# Redesigning a minibinder for a Bacillales esterase

The target was an SGNH hydrolase-type esterase domain-containing protein from Bacillales.

Target sequence: MKRKYKIACLGDSMTAFWGTEMPELKASLESKFPEQPFELFNYGVSGTRAEYGIYRVSHDFPSPSGTGIQKCLSSVSPDLVVVESFAYNHRLDGKHRIENYHQVLRQLLDEIKATTPAQVVFLITIPPEKENFLDHIPTYQNVAKDLRQEWAAYSEMYLQAAVQFAENENVPYINVFELVREKVSSGVPIRWFIDQNDHIHPSRYAYELIAEEITEAIIRYDFIK

Starting binder: MLREFVRKTFEEFRKRIGGSPIPPEYLNELRIEVYNRIAEEGLDFDRDELEEIMFEVEKEFLK

Structure prediction before any mutation:
């Protein structure tokens, strides 16, 4: 009798846009662990900061699909929580608030540990493409191109800060940010990793890569006993 | 003055969502609205100064 291994993915739109079923993750896990059933929960909420991530660990919240209430993350009794950095949603904090960002991340990890026995892995997502960041999105209709490009640079700065946080705190982590940067420096076009309709979110190709990296992290950190 | 502009924008937003403390999930939308309104009004601003002002003012509107 095999119990389902429960994985909850917590984050902002970088997690939410994966979709409820997270099919790339399901496929990757089933391929690597064919005798282990999984149950996957998407706890992404678009446009939100790490502070709201803390709230959603222990408080029910409005479903992002608009169909009622989603139960708090701790209520599903996850075995693993994949915590995405929220870095993109901290970009507007500017260059002087990295310490505040780290403090919020610490509070988030502490809340997960206080309310669940789950293992935790930190996920630092894809880098931005500066040239066309947020191009043609109505929400940003009055934001000048050079300001949007500066916002991409701040997103990258917060992604780097997320890596530093994970290393300083000795937290298990998955550095997709650097992995993609290495691939791009080797000649892979960055547009392969970024949704070409909104110029910010992961492409399906990127979600395949992220899924493989989560699967490998489960092995690397020996999460499934 | 830029601070008063930011505060007024935040207060109008708070009224639209029912007058409660602004939940943290709205902070980025709120900051973007400030940038959009600055552009609509043709106001000059220093980016570092604006970001500091927004950070300070948003504390007034959180729980």
């Amino acid at each position: 009798m095999k119990r389902k291994y429960k994985i909850a993915c917590l984050g902002d739109s970088m997690t939410a846009f994966w979709g409820t079923e997270m099919p790339e993750l399901k496929a990757s896990l089933e391929s690597k662990f064919p005798e282990q059933p999984f149950e996957l929960f998407n706890y992404g909420v678009s446009g939100t900061r790490a502070e709201y991530g803390i709230y959603r660990v222990s408080h029910d919240f409005p479903s992002p699909s608009g169909t009622g209430i989603q139960k708090c993350l701790s209520s599903v009794s996850p075995d693993l929580v994949v915590v995405e950095s929220f870095a993109y949603n901290h970009r507007l904090d500017g260059k002087h608030r990295i310490e505040n960002y780290h403090q919020v991340l610490r509070q988030l990890l502490d809340e997960i540990k206080a309310t669940t026995p789950a293992q935790v892995v930190f996920l630092i997502t894809i880098p931005p493409e500066k040239e066309n960041f947020l191009d043609h999105i109505p929400t940003y209709q009055n934001v000048a191109k050079d300001l949007r490009q500066e916002w991409a640079a701040y997103s990258e700065m917060y992604l780097q800060a997320a890596v530093q946080f994970a290393e300083n705190e000795n937290v298990p982590y998955i550095n997709v940010f650097e992995l993609v940067r290495e691939k791009v420096s080797s000649g892979v076009p960055i547009r392969w990793f970024i949704d070409q309709n909104d110029h910010i979110h992961p492409s399906r190709y990127a979600y395949e890569l992220i899924a493989e990296e989560i699967t490998e992290a489960i092995i690397r950190y020996d999460f499934i006993k | 003055m830029l601070r008063e502009f930011v505060r007024k924008t935040f207060e109008e937003f708070r009224k639209r969502i029912g007058g409660s403390p602004i939940p943290p999930e709205y902070l980025n939308e709120l900051r973007i609205e400030v940038y959009n309104r600055i552009a609509e009004e043709g106001l000059d601003f220093d980016r570092d100064e604006l970001e500091e002002i927004m950070f300070e003012v948003e504390k007034e509107f959180l729980k």

All structures and effects described here came from computation, and none was measured in the lab.

## Helix 2 and the patch around target Arg97

The first step changed binder helix 2 with p.Glu25Asp/p.Leu27Glu/p.Asn28Tyr/p.Tyr35Val. Glu25 had rested on target Tyr52, Leu27 and Asn28 on target Arg49, and Tyr35 on target Leu147 and Trp151. Asn28 had also hydrogen-bonded to target Asn89. Predicted affinity was far lower, and the binder could not be placed reliably. Losing the Asn28 bonds or the Tyr35 ring may have mattered, but no single change could be blamed.

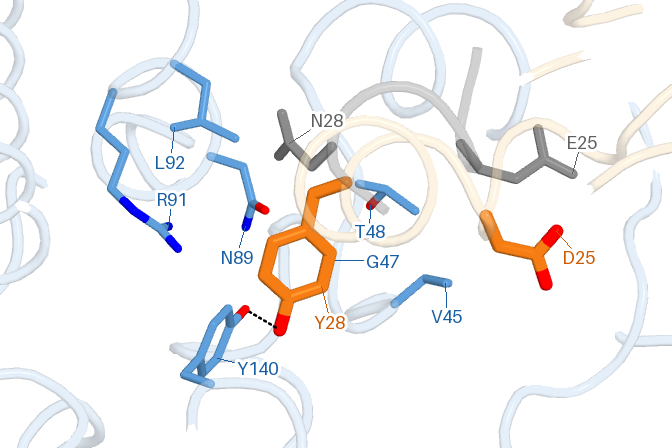
The changes p.Asn28Tyr and p.Glu25Asp near target Thr48, Asn89 and Leu92, with old side chains in gray, new ones in orange and target residues in blue. Only one of the repeated predictions is pictured each time, with dashes for its possible hydrogen bonds; only those that persist from model to model count as bonds in the text.

Back on the starting design, p.Phe55Ser replaced a helix 3 ring that lay against target Arg97. This variant came out behind in the prediction. Its position was uncertain, but serine probably offered too little surface to cover the long arginine side chain.

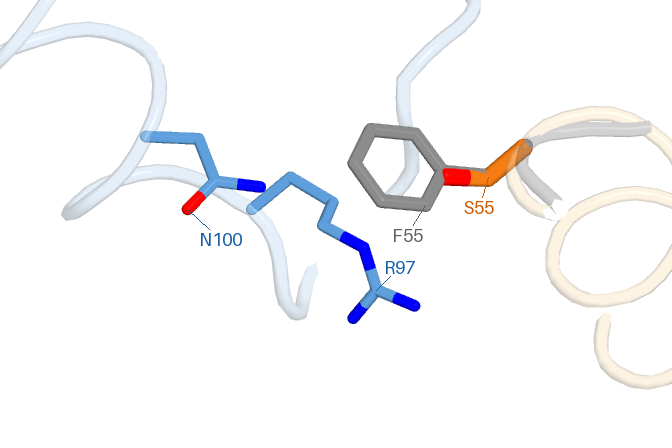
The p.Phe55Ser variant, overlaid on the earlier design's pose, beside target Arg97 and Asn100.

Binder Glu52 formed a salt bridge with the same arginine, and p.Glu52Gln exchanged its acid for an amide. By the model, the result was less likely to bind. No dependable complex emerged, though the similar size of the two residues suggested that charge made the difference.

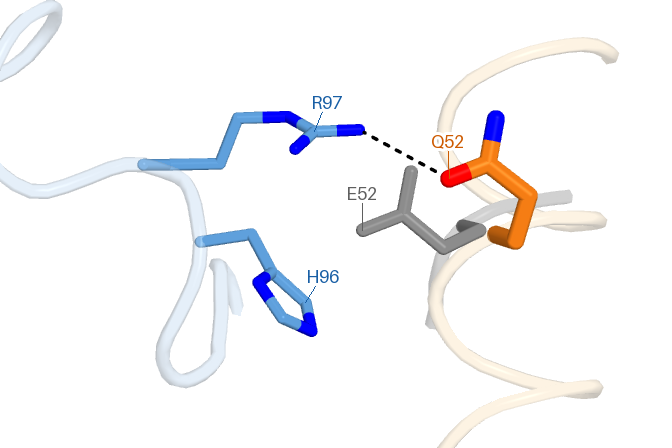
The change p.Glu52Gln with target His96 and Arg97.

Next came p.Glu25Asp/p.Leu27Ser/p.Asn36Tyr/p.Glu52Phe. Binder Glu25, Leu27 and Glu52 had met target Tyr52, Arg49 and Arg97 respectively, while binder Asn36 had hydrogen-bonded to the backbone of target Thr139 and touched target Asn142. The combination came out far behind in the prediction, so the starting sequence remained the working design. There was no trustworthy structure to inspect, and removing the Glu52 charge was only one possible cause.

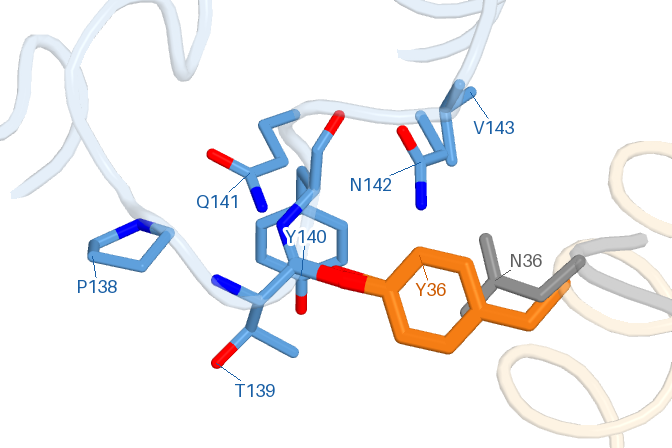
The change p.Asn36Tyr beside target residues Pro138 through Val143.

## Around target Tyr52 and Asp93

With p.Glu25Pro, the binder glutamate resting on target Tyr52 became a proline. Predicted affinity was much higher, and this became the working design. Pro25 kept the tyrosine contact. Elsewhere, binder Asn28 gained a hydrogen bond to target Arg49 and contact with target Leu92, and binder Glu58 formed a salt bridge with that arginine. Proline suits both aromatic faces and the first turn of a helix, so it may have steadied helix 2 in a useful position.

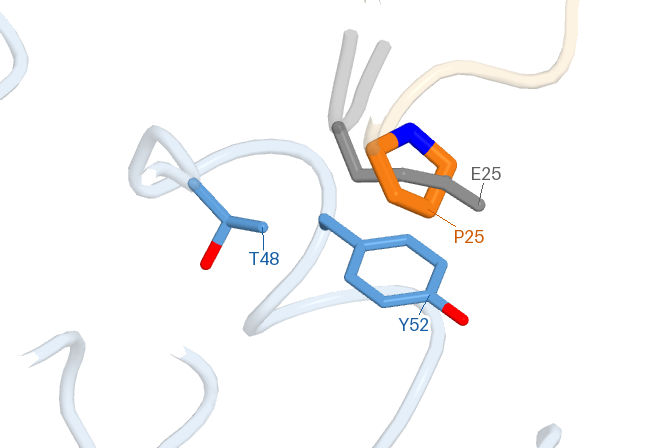
The change p.Glu25Pro next to target Thr48 and Tyr52.

The following step was p.Arg31Lys. Binder Arg31 had paired with target Asp93, leaned on target Leu92 and hydrogen-bonded to its backbone, all close to the like charge of target Arg49. The lysine version came out ahead in the prediction and was kept. Lys31 preserved these contacts except the backbone bond, and binder Asn28 lost its hydrogen bond to target Arg49. However, binder Pro24 now reached target Tyr52, and binder Glu51 touched and hydrogen-bonded to target Tyr154. The slimmer cation perhaps let both helices settle more comfortably.

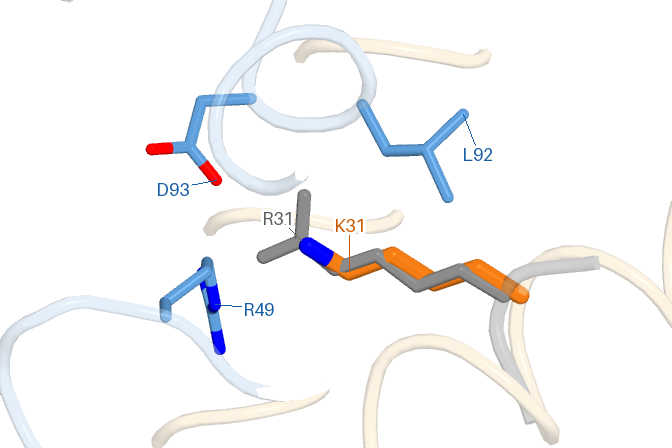
The change p.Arg31Lys among target Arg49, Leu92 and Asp93.

By now binder Phe55 lay against target Asp93, Arg97 and Asn100, and p.Phe55Asp put an acid in its place. The model rated this variant far less likely to bind, and it was dropped. No clear binding arrangement was found. Although aspartate can pair with arginine, it lacked the ring's broad surface and may have been repelled by target Asp93.

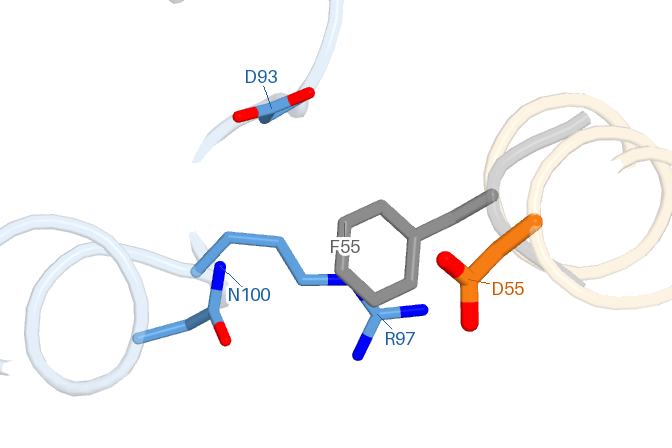
The change p.Phe55Asp with target Asp93, Arg97 and Asn100.

In helix 2, p.Pro24Leu replaced one of the two binder prolines touching target Tyr52. Predicted affinity was higher, and the change joined the working design. Leu24 contacted target Glu51 as well as Tyr52, while binder Pro25 lost a contact with target Thr48. The longer side chain probably covered more of this surface.

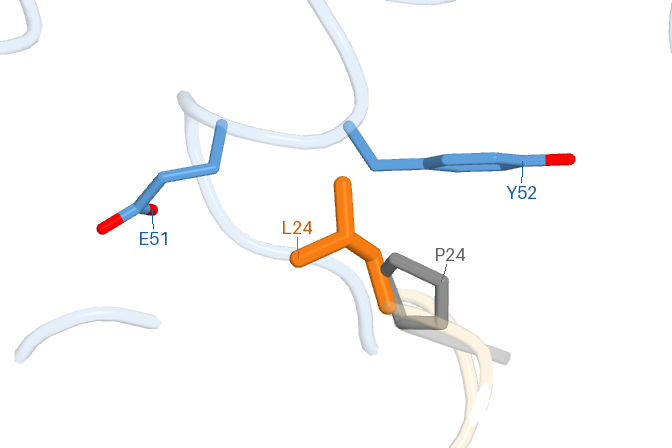
The change p.Pro24Leu beside target Glu51 and Tyr52.

The neighboring binder proline, also on target Tyr52, received the same substitution, p.Pro25Leu. It came out behind in the prediction, so Pro25 stayed. Leu25 still met the tyrosine, and contacts appeared with target Arg49 and Glu150, but binder Glu51 let go of target Tyr154 and binder Phe55 left target Asn100. This suggested that proline contributed backbone shape as well as a nonpolar surface.

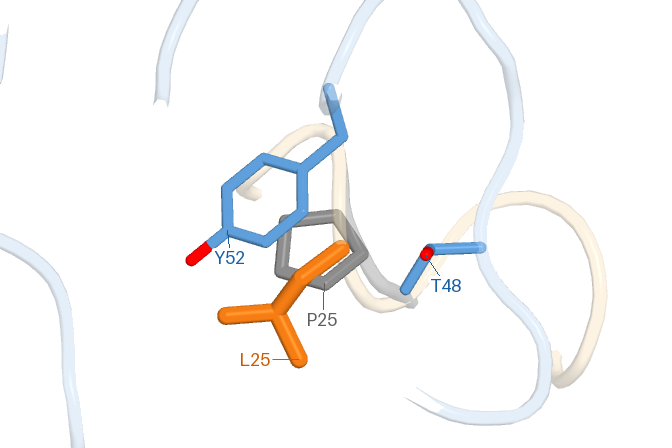
The change p.Pro25Leu near target Thr48 and Tyr52.

## Both helices and their connecting loop

Four changes arrived together in p.Ala39Gly/p.Phe45Tyr/p.Asp46Glu/p.Phe55Trp. Binder Ala39 had touched target Asn142, binder Phe55 had covered target Arg97 and Asn100, and the two loop residues had no lasting target contact. By the model, this variant was more likely to bind, and all four changes were carried forward.

Trp55 spanned target Asp93, Arg97 and Asn100, and binder Arg47 gained packing against target Glu150. Gly39 only grazed target Asn142, Tyr45 brushed target Leu147, and Glu46 found no steady partner. The larger ring at position 55 was a plausible contributor, but it was never tested alone.

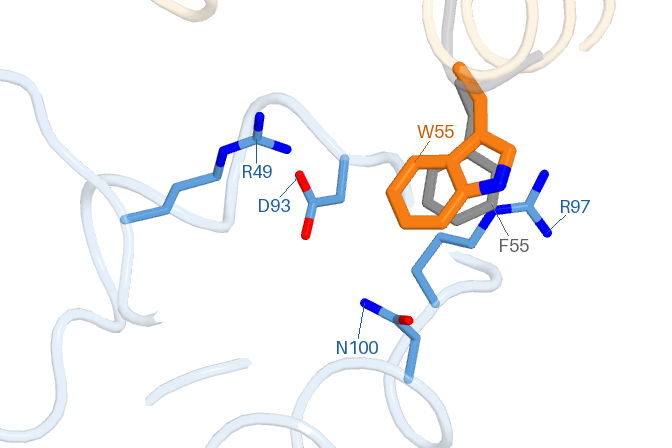
The change p.Phe55Trp with target Arg49, Asp93, Arg97 and Asn100.

Binder Asp48 had formed a salt bridge with target Lys95 before p.Asp48Ile made the position nonpolar. Predicted affinity was essentially unchanged, and the working design kept its aspartate. Ile48 lay against the same lysine, so contact with its hydrocarbon stem may have made up for the lost charge pair.

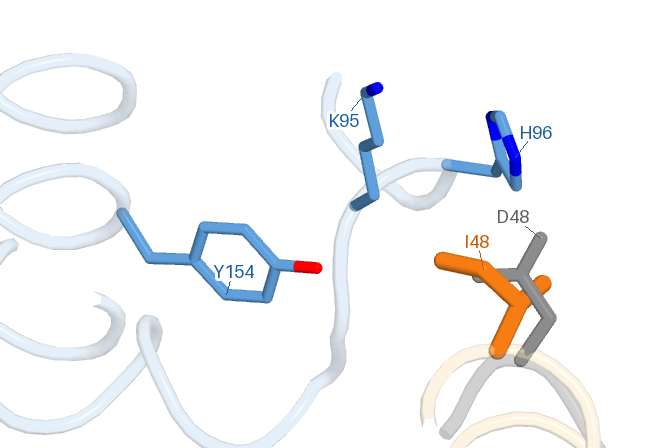
The change p.Asp48Ile near target Lys95, His96 and Tyr154.

Another step combined p.Ile32Phe/p.Glu40Val/p.Glu51Arg/p.Trp55Phe. Binder Ile32 had sat against target Leu92 and Tyr140, and binder Glu40 had hydrogen-bonded to target Asn142. Binder Glu51 had met target Gly94 and Tyr154, while the tryptophan covered the patch around target Arg97. In the prediction, the set came out far behind, and none of it was kept.

Phe32 added target Arg91 and Trp151 to its neighbors, Arg51 paired with target Glu150, and binder Asn36 gained a hydrogen bond to target Asn142. But the hydrogen bonds from binder positions 40 and 51 vanished, and Phe55 fell short of target Asn100. The binder also lost its Lys31 bridge to target Asp93 and its Asn36 bond to target Thr139. The new contacts seemingly came at the expense of more valuable ones, though the individual effects could not be separated.

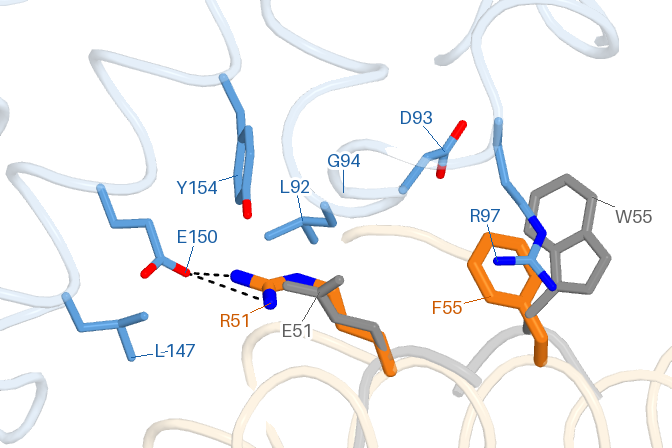
The changes p.Glu51Arg and p.Trp55Phe with target Asp93, Arg97, Glu150 and Tyr154.

## The charged residues of helix 3

The change p.Arg47Phe replaced a binder arginine that bridged to target Asp146 and Glu150 and lay along target Leu147. Predicted affinity was far lower, and Arg47 stayed. The ring nestled against target Leu147, Trp151 and Tyr154 but could not pair with either acid. Farther away, binder Leu24 lost target Tyr52 and binder Glu58 lost target Arg49, so the arginine's salt bridges may have helped align the whole binder.

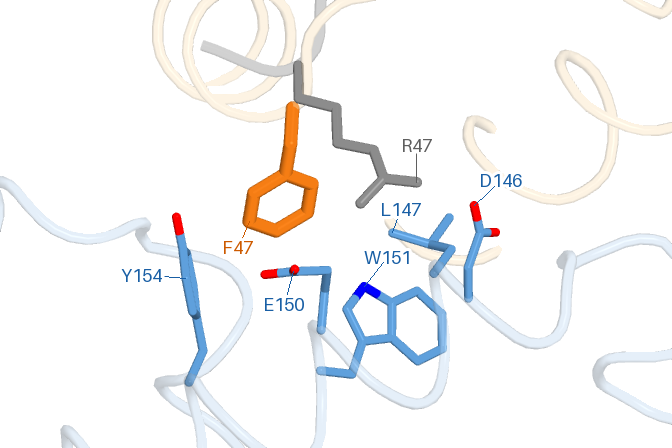
The change p.Arg47Phe among target Asp146, Leu147, Glu150, Trp151 and Tyr154.

Binder Glu58 paired with target Arg49 while sitting near the negative charge of target Asp93. Neutralizing it with p.Glu58Gln made the design much less likely to bind, by the model, and the change was discarded. Gln58 made no consistent target contact, and binder Glu51 lost its hydrogen bond to target Tyr154, although binder Leu27 now touched target Arg49. The glutamate's attraction to the arginine had apparently outweighed any repulsion from the aspartate.

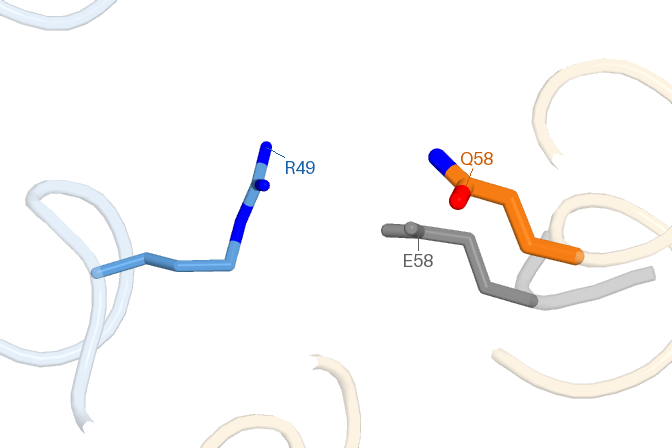
The change p.Glu58Gln beside target Arg49.

With p.Glu52His, a histidine replaced the binder's salt-bridge partner for target Arg97. The variant came out far behind the working design in the prediction and was set aside. His52 only skimmed the arginine, binder Glu58 lost its bridge to target Arg49, and binder Glu51 no longer packed against target Tyr154. A new contact between binder Leu27 and target Arg49 did not compensate. As with glutamine, the missing negative charge was the likely cause.

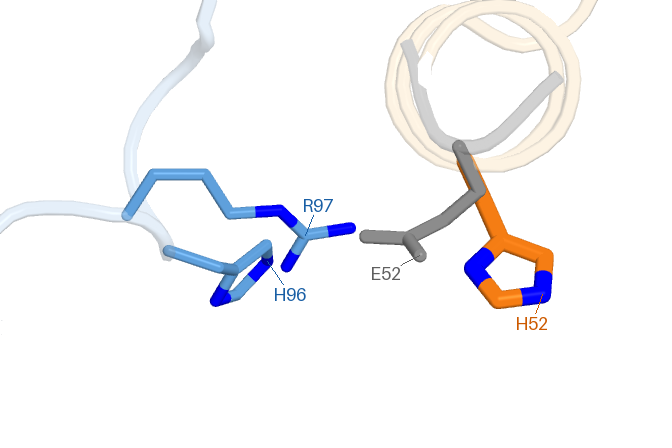
The change p.Glu52His with target His96 and Arg97.

## The interface as a whole

The best design carried p.Pro24Leu/p.Glu25Pro/p.Arg31Lys/p.Ala39Gly/p.Phe45Tyr/p.Asp46Glu/p.Phe55Trp. Its predicted affinity was far higher than that of the starting binder, and its interface was modelled with confidence.

Final binder: MLREFVRKTFEEFRKRIGGSPIPLPYLNELKIEVYNRIGEEGLDYERDELEEIMWEVEKEFLK

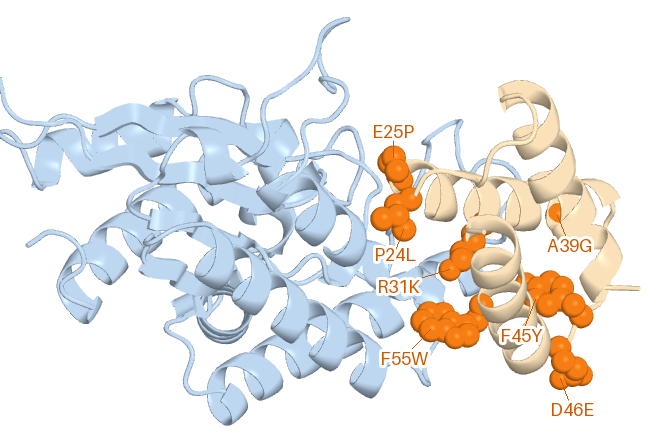
The whole final complex, with the target in pale blue, the binder in pale orange and side chains that differ from the start as orange spheres.

On binder helix 2, the predictions favored leucine at 24 and proline at 25 against target Tyr52, with lysine at 31 beside target Asp93. Binder Asn28, Asn36 and Glu40 supplied hydrogen bonds to target loops, while binder Ile32 and Tyr35 covered nonpolar surface. Those five were only changed in groups, so their individual importance remained uncertain.

On binder helix 3, the predictions favored complementary charges: arginine at 47 for target Asp146 and Glu150, glutamate at 52 for target Arg97, and glutamate at 58 for target Arg49. Position 55 did best with a large aromatic ring. The best design also kept binder Glu51 against target Tyr154, whereas position 48 accepted either aspartate or isoleucine.

By the model, the things to avoid were a small polar or acidic residue at binder position 55 and any loss of charge at 47, 52 or 58, even when the replacement offered new nonpolar contacts.